Variants of a nanobody against an RNA-binding S4 domain-containing protein

An arginine projects from a strand of the target, an RNA-binding S4 domain-containing protein from Acetobacteraceae, placing a positive charge at a site that also offers valine, isoleucine and proline side chains. A series of nanobody (VHH) variants is ranked here against that site. All structures are computed, and every effect on binding is a prediction drawn from them rather than a measurement.

Target sequence: MAEGGEDRDWQRLDKWLWCARVAKTRAACSRMVEAGSVRINRQPTDKPHARLRPGDVLTLALGSPERGSVRIWRVLALGGRRGPASEARGLFEDLSAPPPSQQG

Starting nanobody: EVQLVESGGGLVQPGGSLTLSCAASGSLDGVLLRAWYRQAPGKKRELVAGILGDGKTIYMDSVKGRFTISRDNAKNSVYLQMNSLRAEDTAVYYCAAFIFRGHDLTSYWGQGTLVTVSS

Predicted structure:
Amino acid sequence: MAEGGEDRDWQRLDKWLWCARVAKTRAACSRMVEAGSVRINRQPTDKPHARLRPGDVLTLALGSPERGSVRIWRVLALGGRRGPASEARGLFEDLSAPPPSQQG
Amino acid sequence: EVQLVESGGGLVQPGGSLTLSCAASGSLDGVLLRAWYRQAPGKKRELVAGILGDGKTIYMDSVKGRFTISRDNAKNSVYLQMNSLRAEDTAVYYCAAFIFRGHDLTSYWGQGTLVTVSS
Repeated sequence: MAEGGEDRDWQRLDKWLWCARVAKTRAACSRMVEAGSVRINRQPTDKPHARLRPGDVLTLALGSPERGSVRIWRVLALGGRRGPASEARGLFEDLSAPPPSQQG
Repeated sequence: EVQLVESGGGLVQPGGSLTLSCAASGSLDGVLLRAWYRQAPGKKRELVAGILGDGKTIYMDSVKGRFTISRDNAKNSVYLQMNSLRAEDTAVYYCAAFIFRGHDLTSYWGQGTLVTVSS
């Protein structure tokens, strides 16, 4: 029971980021995590092996100091593989847009 | 429940300046990000500047060096100082707050304040 579920509700952060096409290579995903560019929920992390679960909220401080941006994503699913861009878009929901009822 | 009120928008000539203000009412415990977004007609809303709960600031490329976000914790307010304004800065500007309530992230948005930059 516990053995059969060990990888069923979480995935390494660096692999998930790579599956979601946040960066081109897994090494690049690991480096952005080690640089402190990622929060899981409210906690900054520098561990590429941090456990990421569906329902977690990622805050991604992307880009260089001269072109930084922030993405706030809810994790919808774990990545099985790095598939095409359409599959990657199914792994997360962008929470940065206002809810429709608040747009007037 | 959090309510955000923007102020400071208006009509300004290119090269001019404006300061936008956003006052929050309600609890900001659990705040992840306080930010300014803007939306020009026919365009998607885009992040302009943000300040994370730990004080780190973030700017979109086109406003770096011209805009400054700041926060006054005593007044629960954030400000956007906009200098050297250009026609392409014309948009409705919205302040937003992204706040954790337990495990859920909730976003709160103001009604928007119009900034028009025209010669």

Numbering is sequential along each chain and follows no antibody scheme. In the starting model, that arginine, Arg39, forms a salt bridge with Asp54 in the binder's CDR2, while binder Ile58 rests on target Ser69 and Val70. Leu32 in CDR1 meets target Ile72, and CDR3 brings Phe98, Phe100 and Leu105 to the interface. Every round edits the parent sequence, meaning the best-ranked nanobody up to that point.

Round 1. Changing phenylalanine 100 to glutamate and serine 107 to asparagine, both in CDR3, is expected to hurt. Phe100 lies against target Asn41, Arg42 and Val57, whereas Ser107 only grazes target Ala97, Pro99 and Gln102. The variant cannot be placed reliably. Trading a packed ring for a charge is the likelier cause, although the edits are not separated.

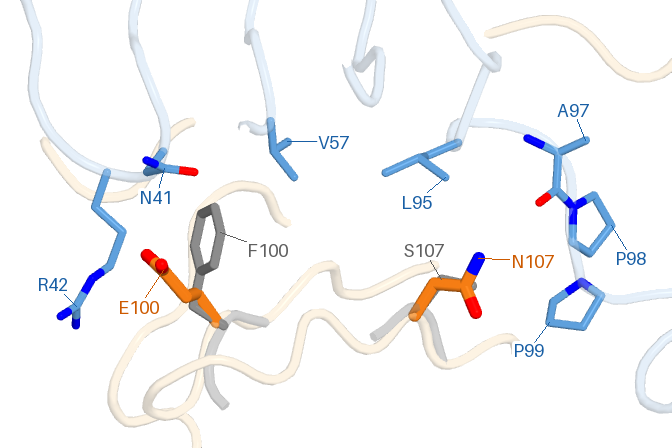
Phenylalanine 100 to glutamate and serine 107 to asparagine, laid onto the parent pose near target Asn41, Arg42, Val57 and Pro99, with old side chains gray, new ones orange and target residues blue. The close-ups each come from a single predicted structure, whose polar contacts are dashed; the description keeps to bonds found in a majority of the models.

Round 2. With aspartate 54 to glycine and phenylalanine 100 to glutamate, the nanobody is far less likely to bind, by the model. No dependable pose emerges. Glycine cannot keep the salt bridge to target Arg39, which may explain why the drop is steeper than in round 1.

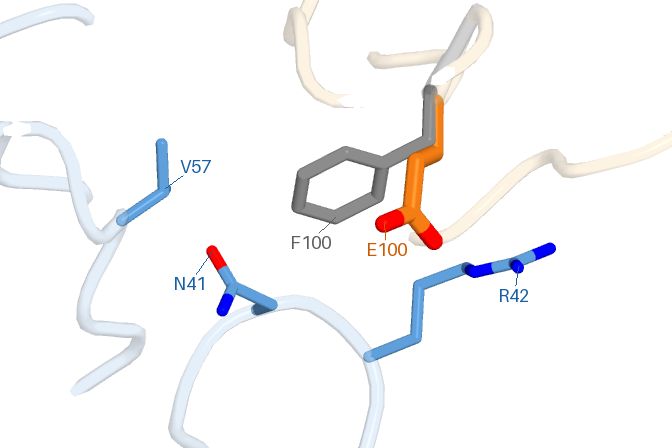
Phenylalanine 100 to glutamate, laid onto the parent pose beside target Asn41, Arg42 and Val57.

Round 3. Isoleucine 58 to phenylalanine, together with phenylalanine 98 to methionine, is predicted to be harmless but no improvement. Phe58 keeps target Val70 and loses Ser69, while Met98 only brushes target Ile72 and Ser96, where the ring had packed. New contacts, including a hydrogen bond from binder Tyr37 to the backbone of target Ser96, may compensate. Neither edit is kept.

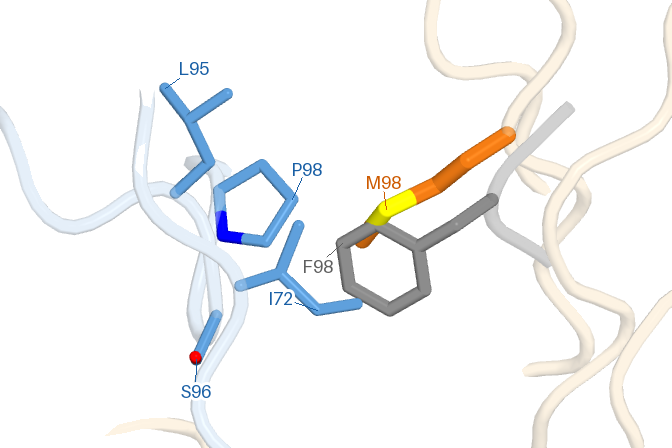
Phenylalanine 98 to methionine, with target Ile72, Leu95, Ser96 and Pro98.

Round 4. The pairing of phenylalanine 98 to threonine with leucine 105 to tryptophan is predicted to be very harmful. In the parent sequence, these CDR3 residues cover target Ile72, Ser96, Val57 and Leu95; the variant's position is uncertain. Threonine may be too small for this largely nonpolar patch, or tryptophan too bulky.

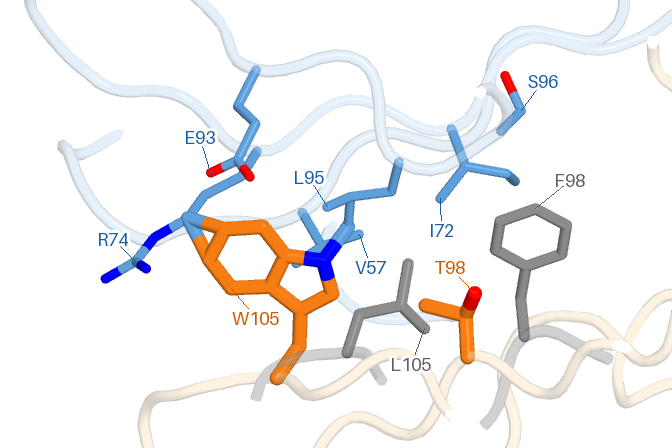
Phenylalanine 98 to threonine and leucine 105 to tryptophan, with target Val57, Ile72, Leu95 and Ser96.

Round 5. On its own, phenylalanine 100 to tyrosine is expected to hurt greatly. The edit adds only a hydroxyl, yet the model no longer settles on a pose. The space among target Asn41, Arg42 and Val57 may lack either room or a hydrogen-bond partner for a polar ring tip.

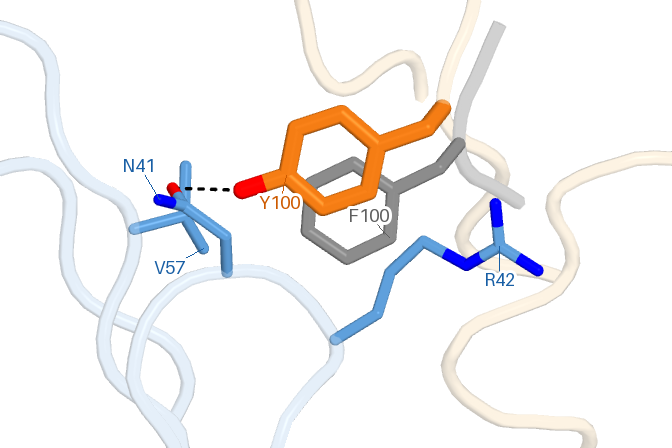
Phenylalanine 100 to tyrosine, with target Asn41, Arg42 and Val57.

Round 6. Isoleucine 58 to glutamate and histidine 103 to arginine are together expected to help. Glu58 stays on target Val70 and exchanges Ser69 for Ala61. In CDR3, His103 had no lasting contact, whereas Arg103 skims target Gly55, Asp56 and Arg74, perhaps drawn by the aspartate. Binder Leu33 also reaches target Ile72. The credit cannot be divided, and both edits enter the parent sequence.

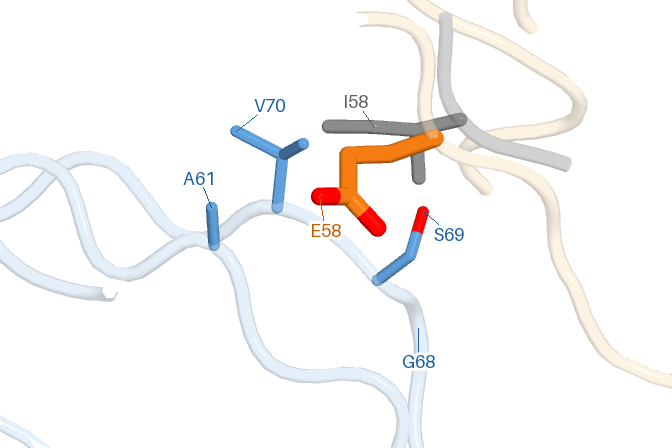
Isoleucine 58 to glutamate, with target Ala61, Gly68, Ser69 and Val70.

Round 7. Editing aspartate 104 to tyrosine makes the nanobody less likely to bind, by the model. Either residue at this CDR3 position makes only glancing contact with target Arg74, so the contacts do not explain the result. Lost attraction between opposite charges is one possibility, and Asp104 stays.

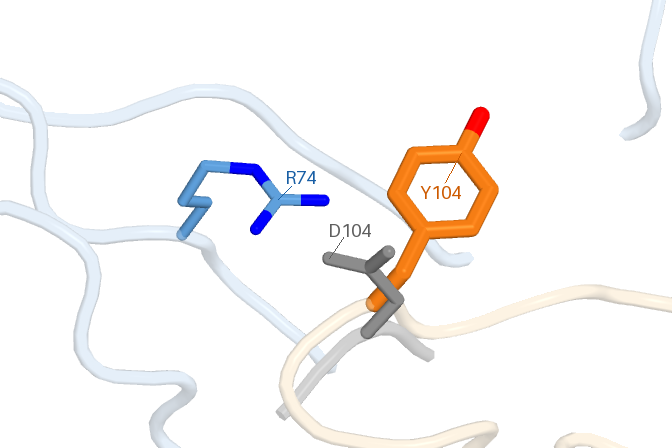
Aspartate 104 to tyrosine, with target Arg74.

Round 8. Arginine 34 to leucine, combined with glutamate 58 to valine, is expected neither to help nor to hurt. Position 34 in CDR1 has no stable target contact in either form. Val58 keeps target Val70 but gives up Ala61, suggesting that a charge is not essential here. The parent sequence is unchanged.

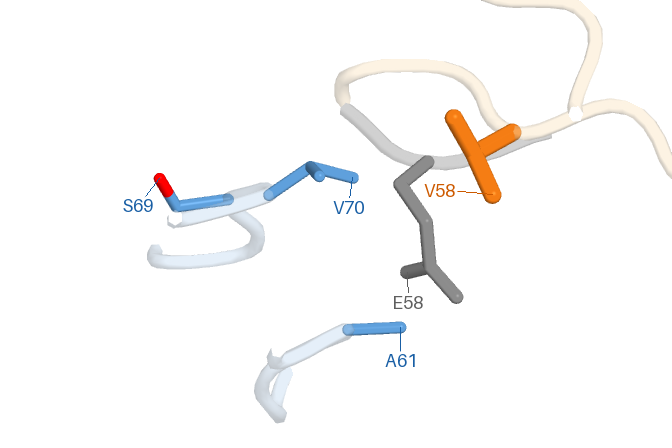
Glutamate 58 to valine, with target Ala61, Ser69 and Val70.

Round 9. A variant carrying glycine 30 to serine and arginine 101 to tyrosine is more likely to bind, by the model. Position 30 in CDR1 grazes target Arg42 before and after, and position 101 in CDR3 has no consistent partner. The backbone of binder Gly102 gains a hydrogen bond to target Arg42, so the benefit may be indirect, through loop shape or reduced positive charge. Both edits are carried forward.

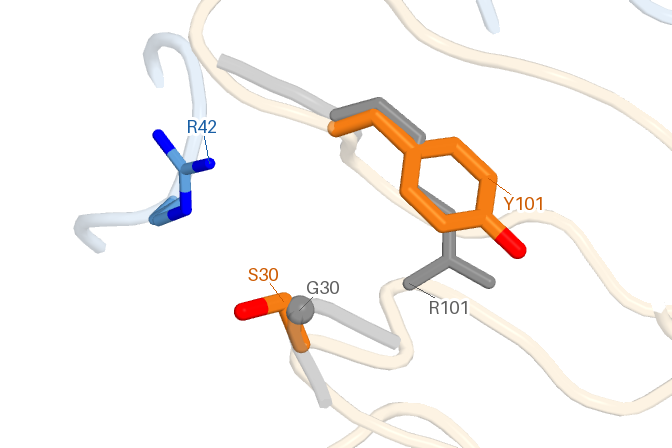
Glycine 30 to serine and arginine 101 to tyrosine, with target Arg42.

Round 10. Tyrosine 59 to asparagine with glycine 102 to glutamine is predicted to be harmful. In CDR2, light contact with target Gly68 and Ser69 narrows to Ser69. In CDR3, position 102 loses its hydrogen bond to target Arg42, and binder Leu105 leaves target Val57. Glycine may permit a turn that glutamine disfavors, and contacts gained by binder Leu32, Leu33 and Tyr37 apparently do not compensate.

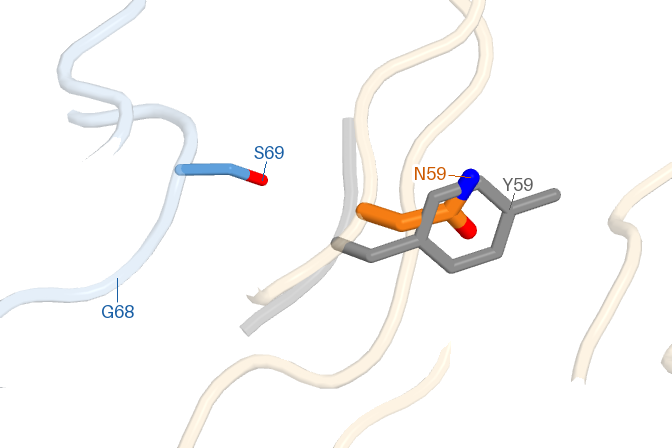
Tyrosine 59 to asparagine, with target Gly68 and Ser69.

Round 11. Combining leucine 32 to methionine with phenylalanine 100 to tyrosine is expected to hurt badly. Leu32 had rested on target Ile72 and Phe100 on target Asn41, Arg42 and Val57, but the variant has no trustworthy placement. Since Tyr100 alone does similar damage in round 5, little can be concluded about Met32.

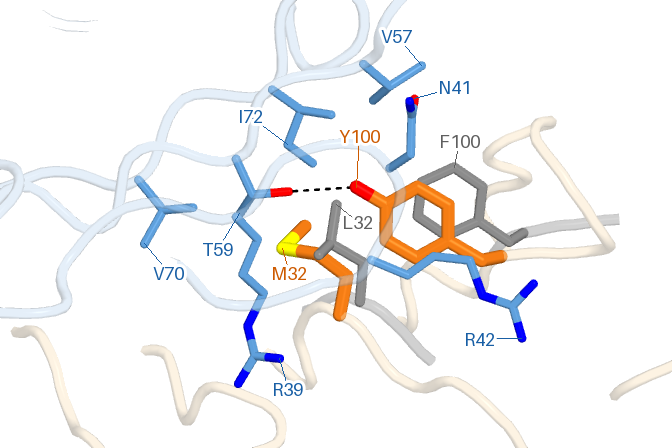
Leucine 32 to methionine and phenylalanine 100 to tyrosine, with target Asn41, Arg42, Val57 and Ile72.

Round 12. The single edit leucine 52 to phenylalanine is predicted to be helpful. This CDR2 leucine only skims target Arg39, Thr59 and Ala61, whereas the ring sits firmly against Arg39 and Thr59. An aromatic face plausibly suits the flat, cationic end of arginine. The edit is kept, even though binder Leu33 leaves target Ile72 and binder Gly102 loses its hydrogen bond.

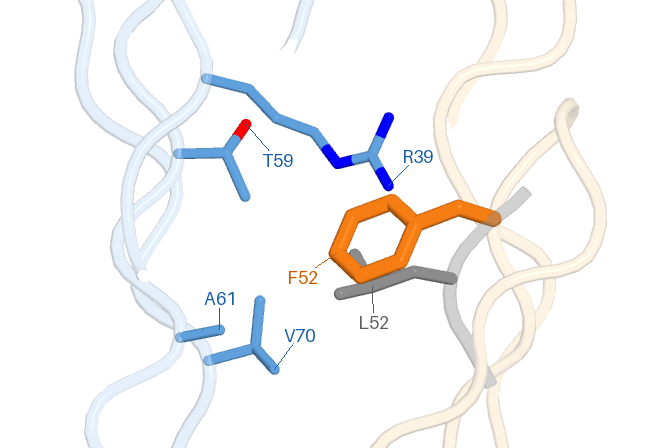
Leucine 52 to phenylalanine, with target Arg39, Thr59, Ala61 and Val70.

Round 13. After aspartate 54 to tryptophan, the nanobody is much less likely to bind, by the model. The salt bridge with target Arg39 gives way to simple packing, and the pose shifts. Binder Phe52 comes off Arg39 and binder Glu58 off target Ala61, although Gly102 regains its hydrogen bond. Both lost charge and added bulk may contribute.

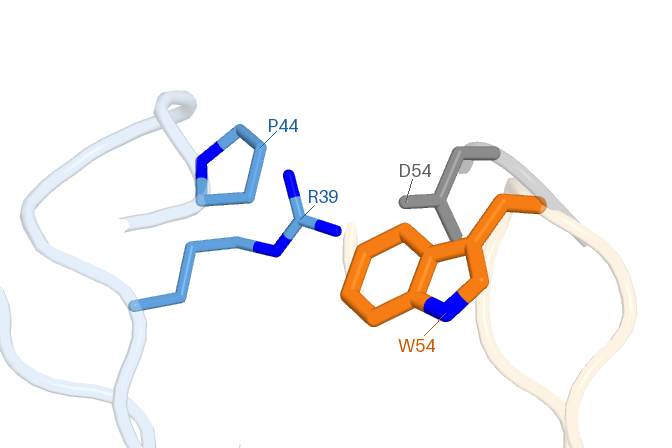
Aspartate 54 to tryptophan, with target Arg39 and Pro44.

Round 14. Phenylalanine 52 to proline is predicted to be strongly harmful. Proline still meets target Arg39 but no longer Thr59, and binder Glu58 loses target Ala61. The smaller residue probably covers too little of the strand surface and may also distort the CDR2 backbone.

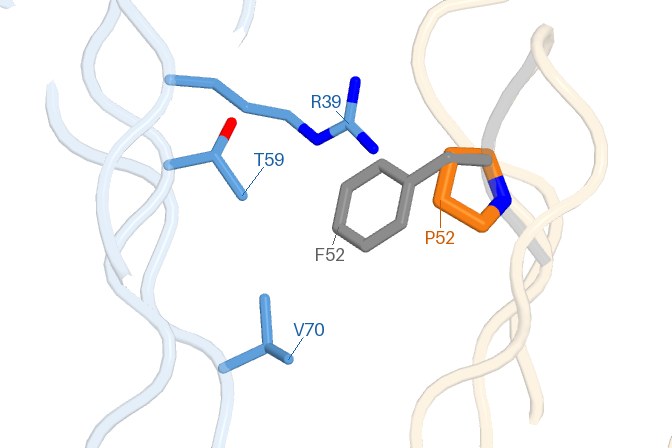
Phenylalanine 52 to proline, with target Arg39, Thr59 and Val70.

Round 15. Changing arginine 103 to lysine leaves the nanobody about as likely to bind, by the model. In the current parent sequence, the backbone of Arg103 hydrogen-bonds to target Arg74, while Lys103 only brushes target Val57 and Arg74. That bond seems dispensable, at least with the positive charge preserved. Arg103 is retained.

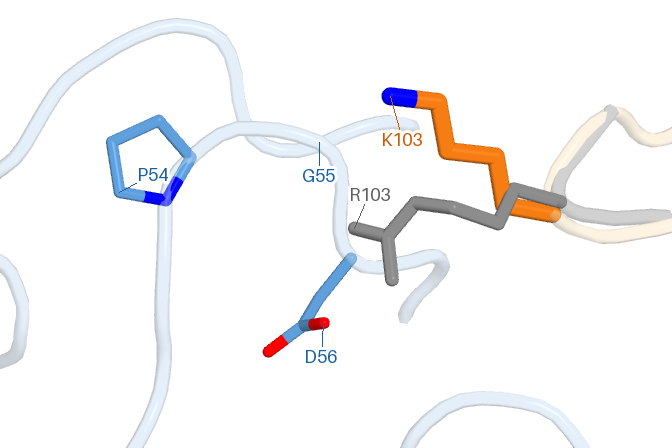
Arginine 103 to lysine, with target Pro54, Gly55 and Asp56.

Round 16. Aspartate 54 to glutamate is predicted to be harmless, with no clear gain. The longer acid keeps the salt bridge to target Arg39, and binder Gly102 recovers its backbone hydrogen bond to target Arg42. Charge appears to matter more here than exact length. The parent sequence keeps Asp54.

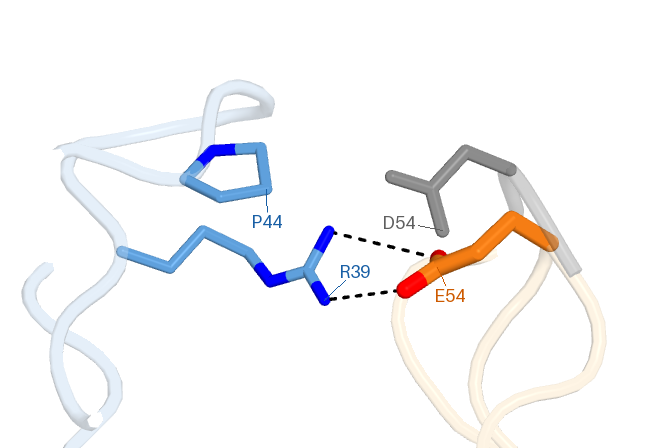
Aspartate 54 to glutamate, with target Arg39 and Pro44.

Round 17. Together, phenylalanine 52 to aspartate and aspartate 54 to tryptophan are expected to hurt severely. The ring and the acid that engaged target Arg39 are both replaced, and no reliable pose remains. Offering an acid and an aromatic in the opposite order does not appear to substitute.

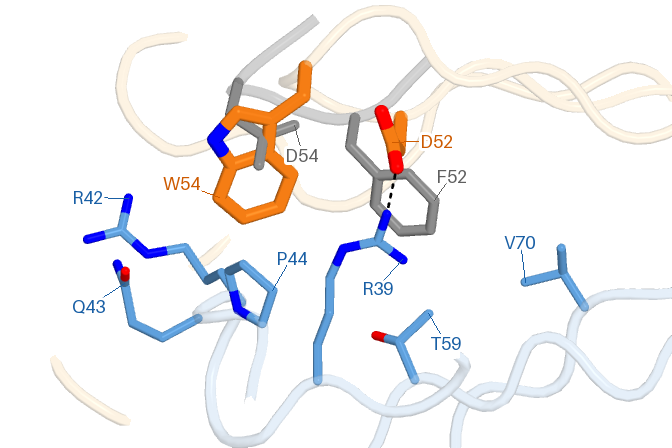
Phenylalanine 52 to aspartate and aspartate 54 to tryptophan, with target Arg39, Arg42, Pro44 and Thr59.

Round 18. With phenylalanine 52 to glutamate, the nanobody is far less likely to bind, by the model. Glu52 forms a salt bridge with target Arg39, and binder Leu33 returns to target Ile72. However, the ring's packing on Arg39 and Thr59 is gone, and binder Glu58 leaves target Ala61. A further charge pair seems a poor exchange for that coverage.

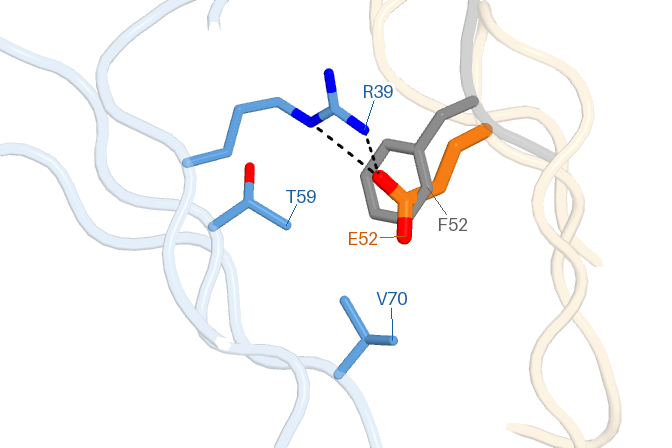
Phenylalanine 52 to glutamate, with target Arg39, Thr59 and Val70.

Round 19. Leucine 32 to glutamine plus phenylalanine 100 to methionine is predicted to be very harmful. Gln32 leaves target Ile72 to lie against Arg42, hydrogen-bonding to that residue's backbone and to target Thr59. Met100 keeps the ring's partners, but binder Leu105 loses target Val57. The new polar bonds may not repay the lost nonpolar packing, and either edit could be responsible.

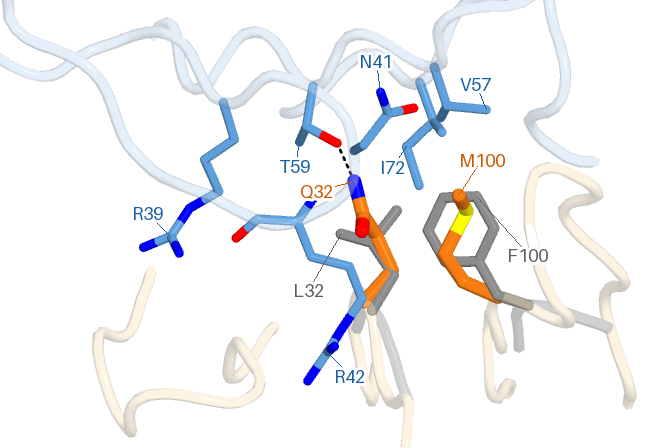
Leucine 32 to glutamine and phenylalanine 100 to methionine, with target Asn41, Arg42, Val57, Thr59 and Ile72.

The best design overall comes from round 12 and differs from the start by Ser30, Phe52, Glu58, Tyr101 and Arg103. By the model, it is far more likely to bind than the starting nanobody, and its interface is predicted with confidence.

Final nanobody: EVQLVESGGGLVQPGGSLTLSCAASGSLDSVLLRAWYRQAPGKKRELVAGIFGDGKTEYMDSVKGRFTISRDNAKNSVYLQMNSLRAEDTAVYYCAAFIFYGRDLTSYWGQGTLVTVSS

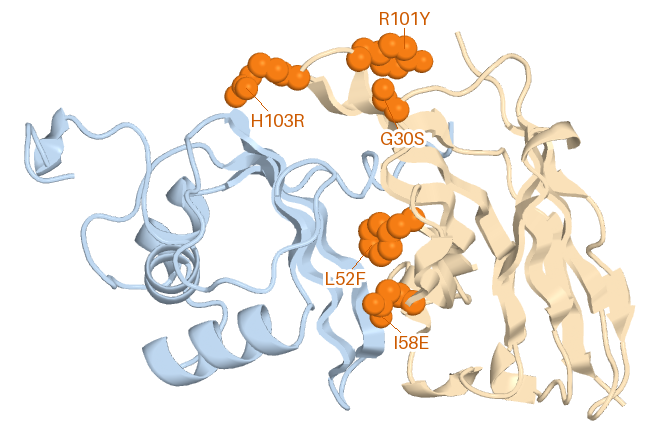
The whole final complex, with the target pale blue, the binder pale orange and the side chains that differ from the start as orange spheres.

The predictions favor a binder that engages target Arg39 in two ways: phenylalanine at position 52 covers it and target Thr59, and an acid at position 54, either aspartate or glutamate, pairs with its charge. They also favor phenylalanine at position 100, against target Asn41, Arg42 and Val57. Every variant lacking that residue ranks lower, although only tyrosine is tested alone.

Around these positions, the modelled interface is mainly nonpolar. Binder Leu32 and Phe98 share target Ile72, binder Leu105 covers target Val57 and Leu95, and framework Leu47 meets target Val70. Framework Arg45 and Trp109, never edited, lie on the target loop at Ala97 and Pro98. Aspartate is preferred to tyrosine at binder position 104, where it forms a salt bridge with target Arg74 in the final model. Position 58 appears tolerant, with every residue tried reaching target Val70, and position 103 accepts arginine or lysine.

The predictions disfavor proline or an acid at binder position 52, tryptophan at 54 and even an added hydroxyl at 100. Less certainly, because the evidence comes from paired edits, they argue against polar residues at 32 and 98, extra bulk at 105 and the loss of Gly102. On this target, a new salt bridge or hydrogen bond is not expected to help when it comes at the cost of well-fitted packing.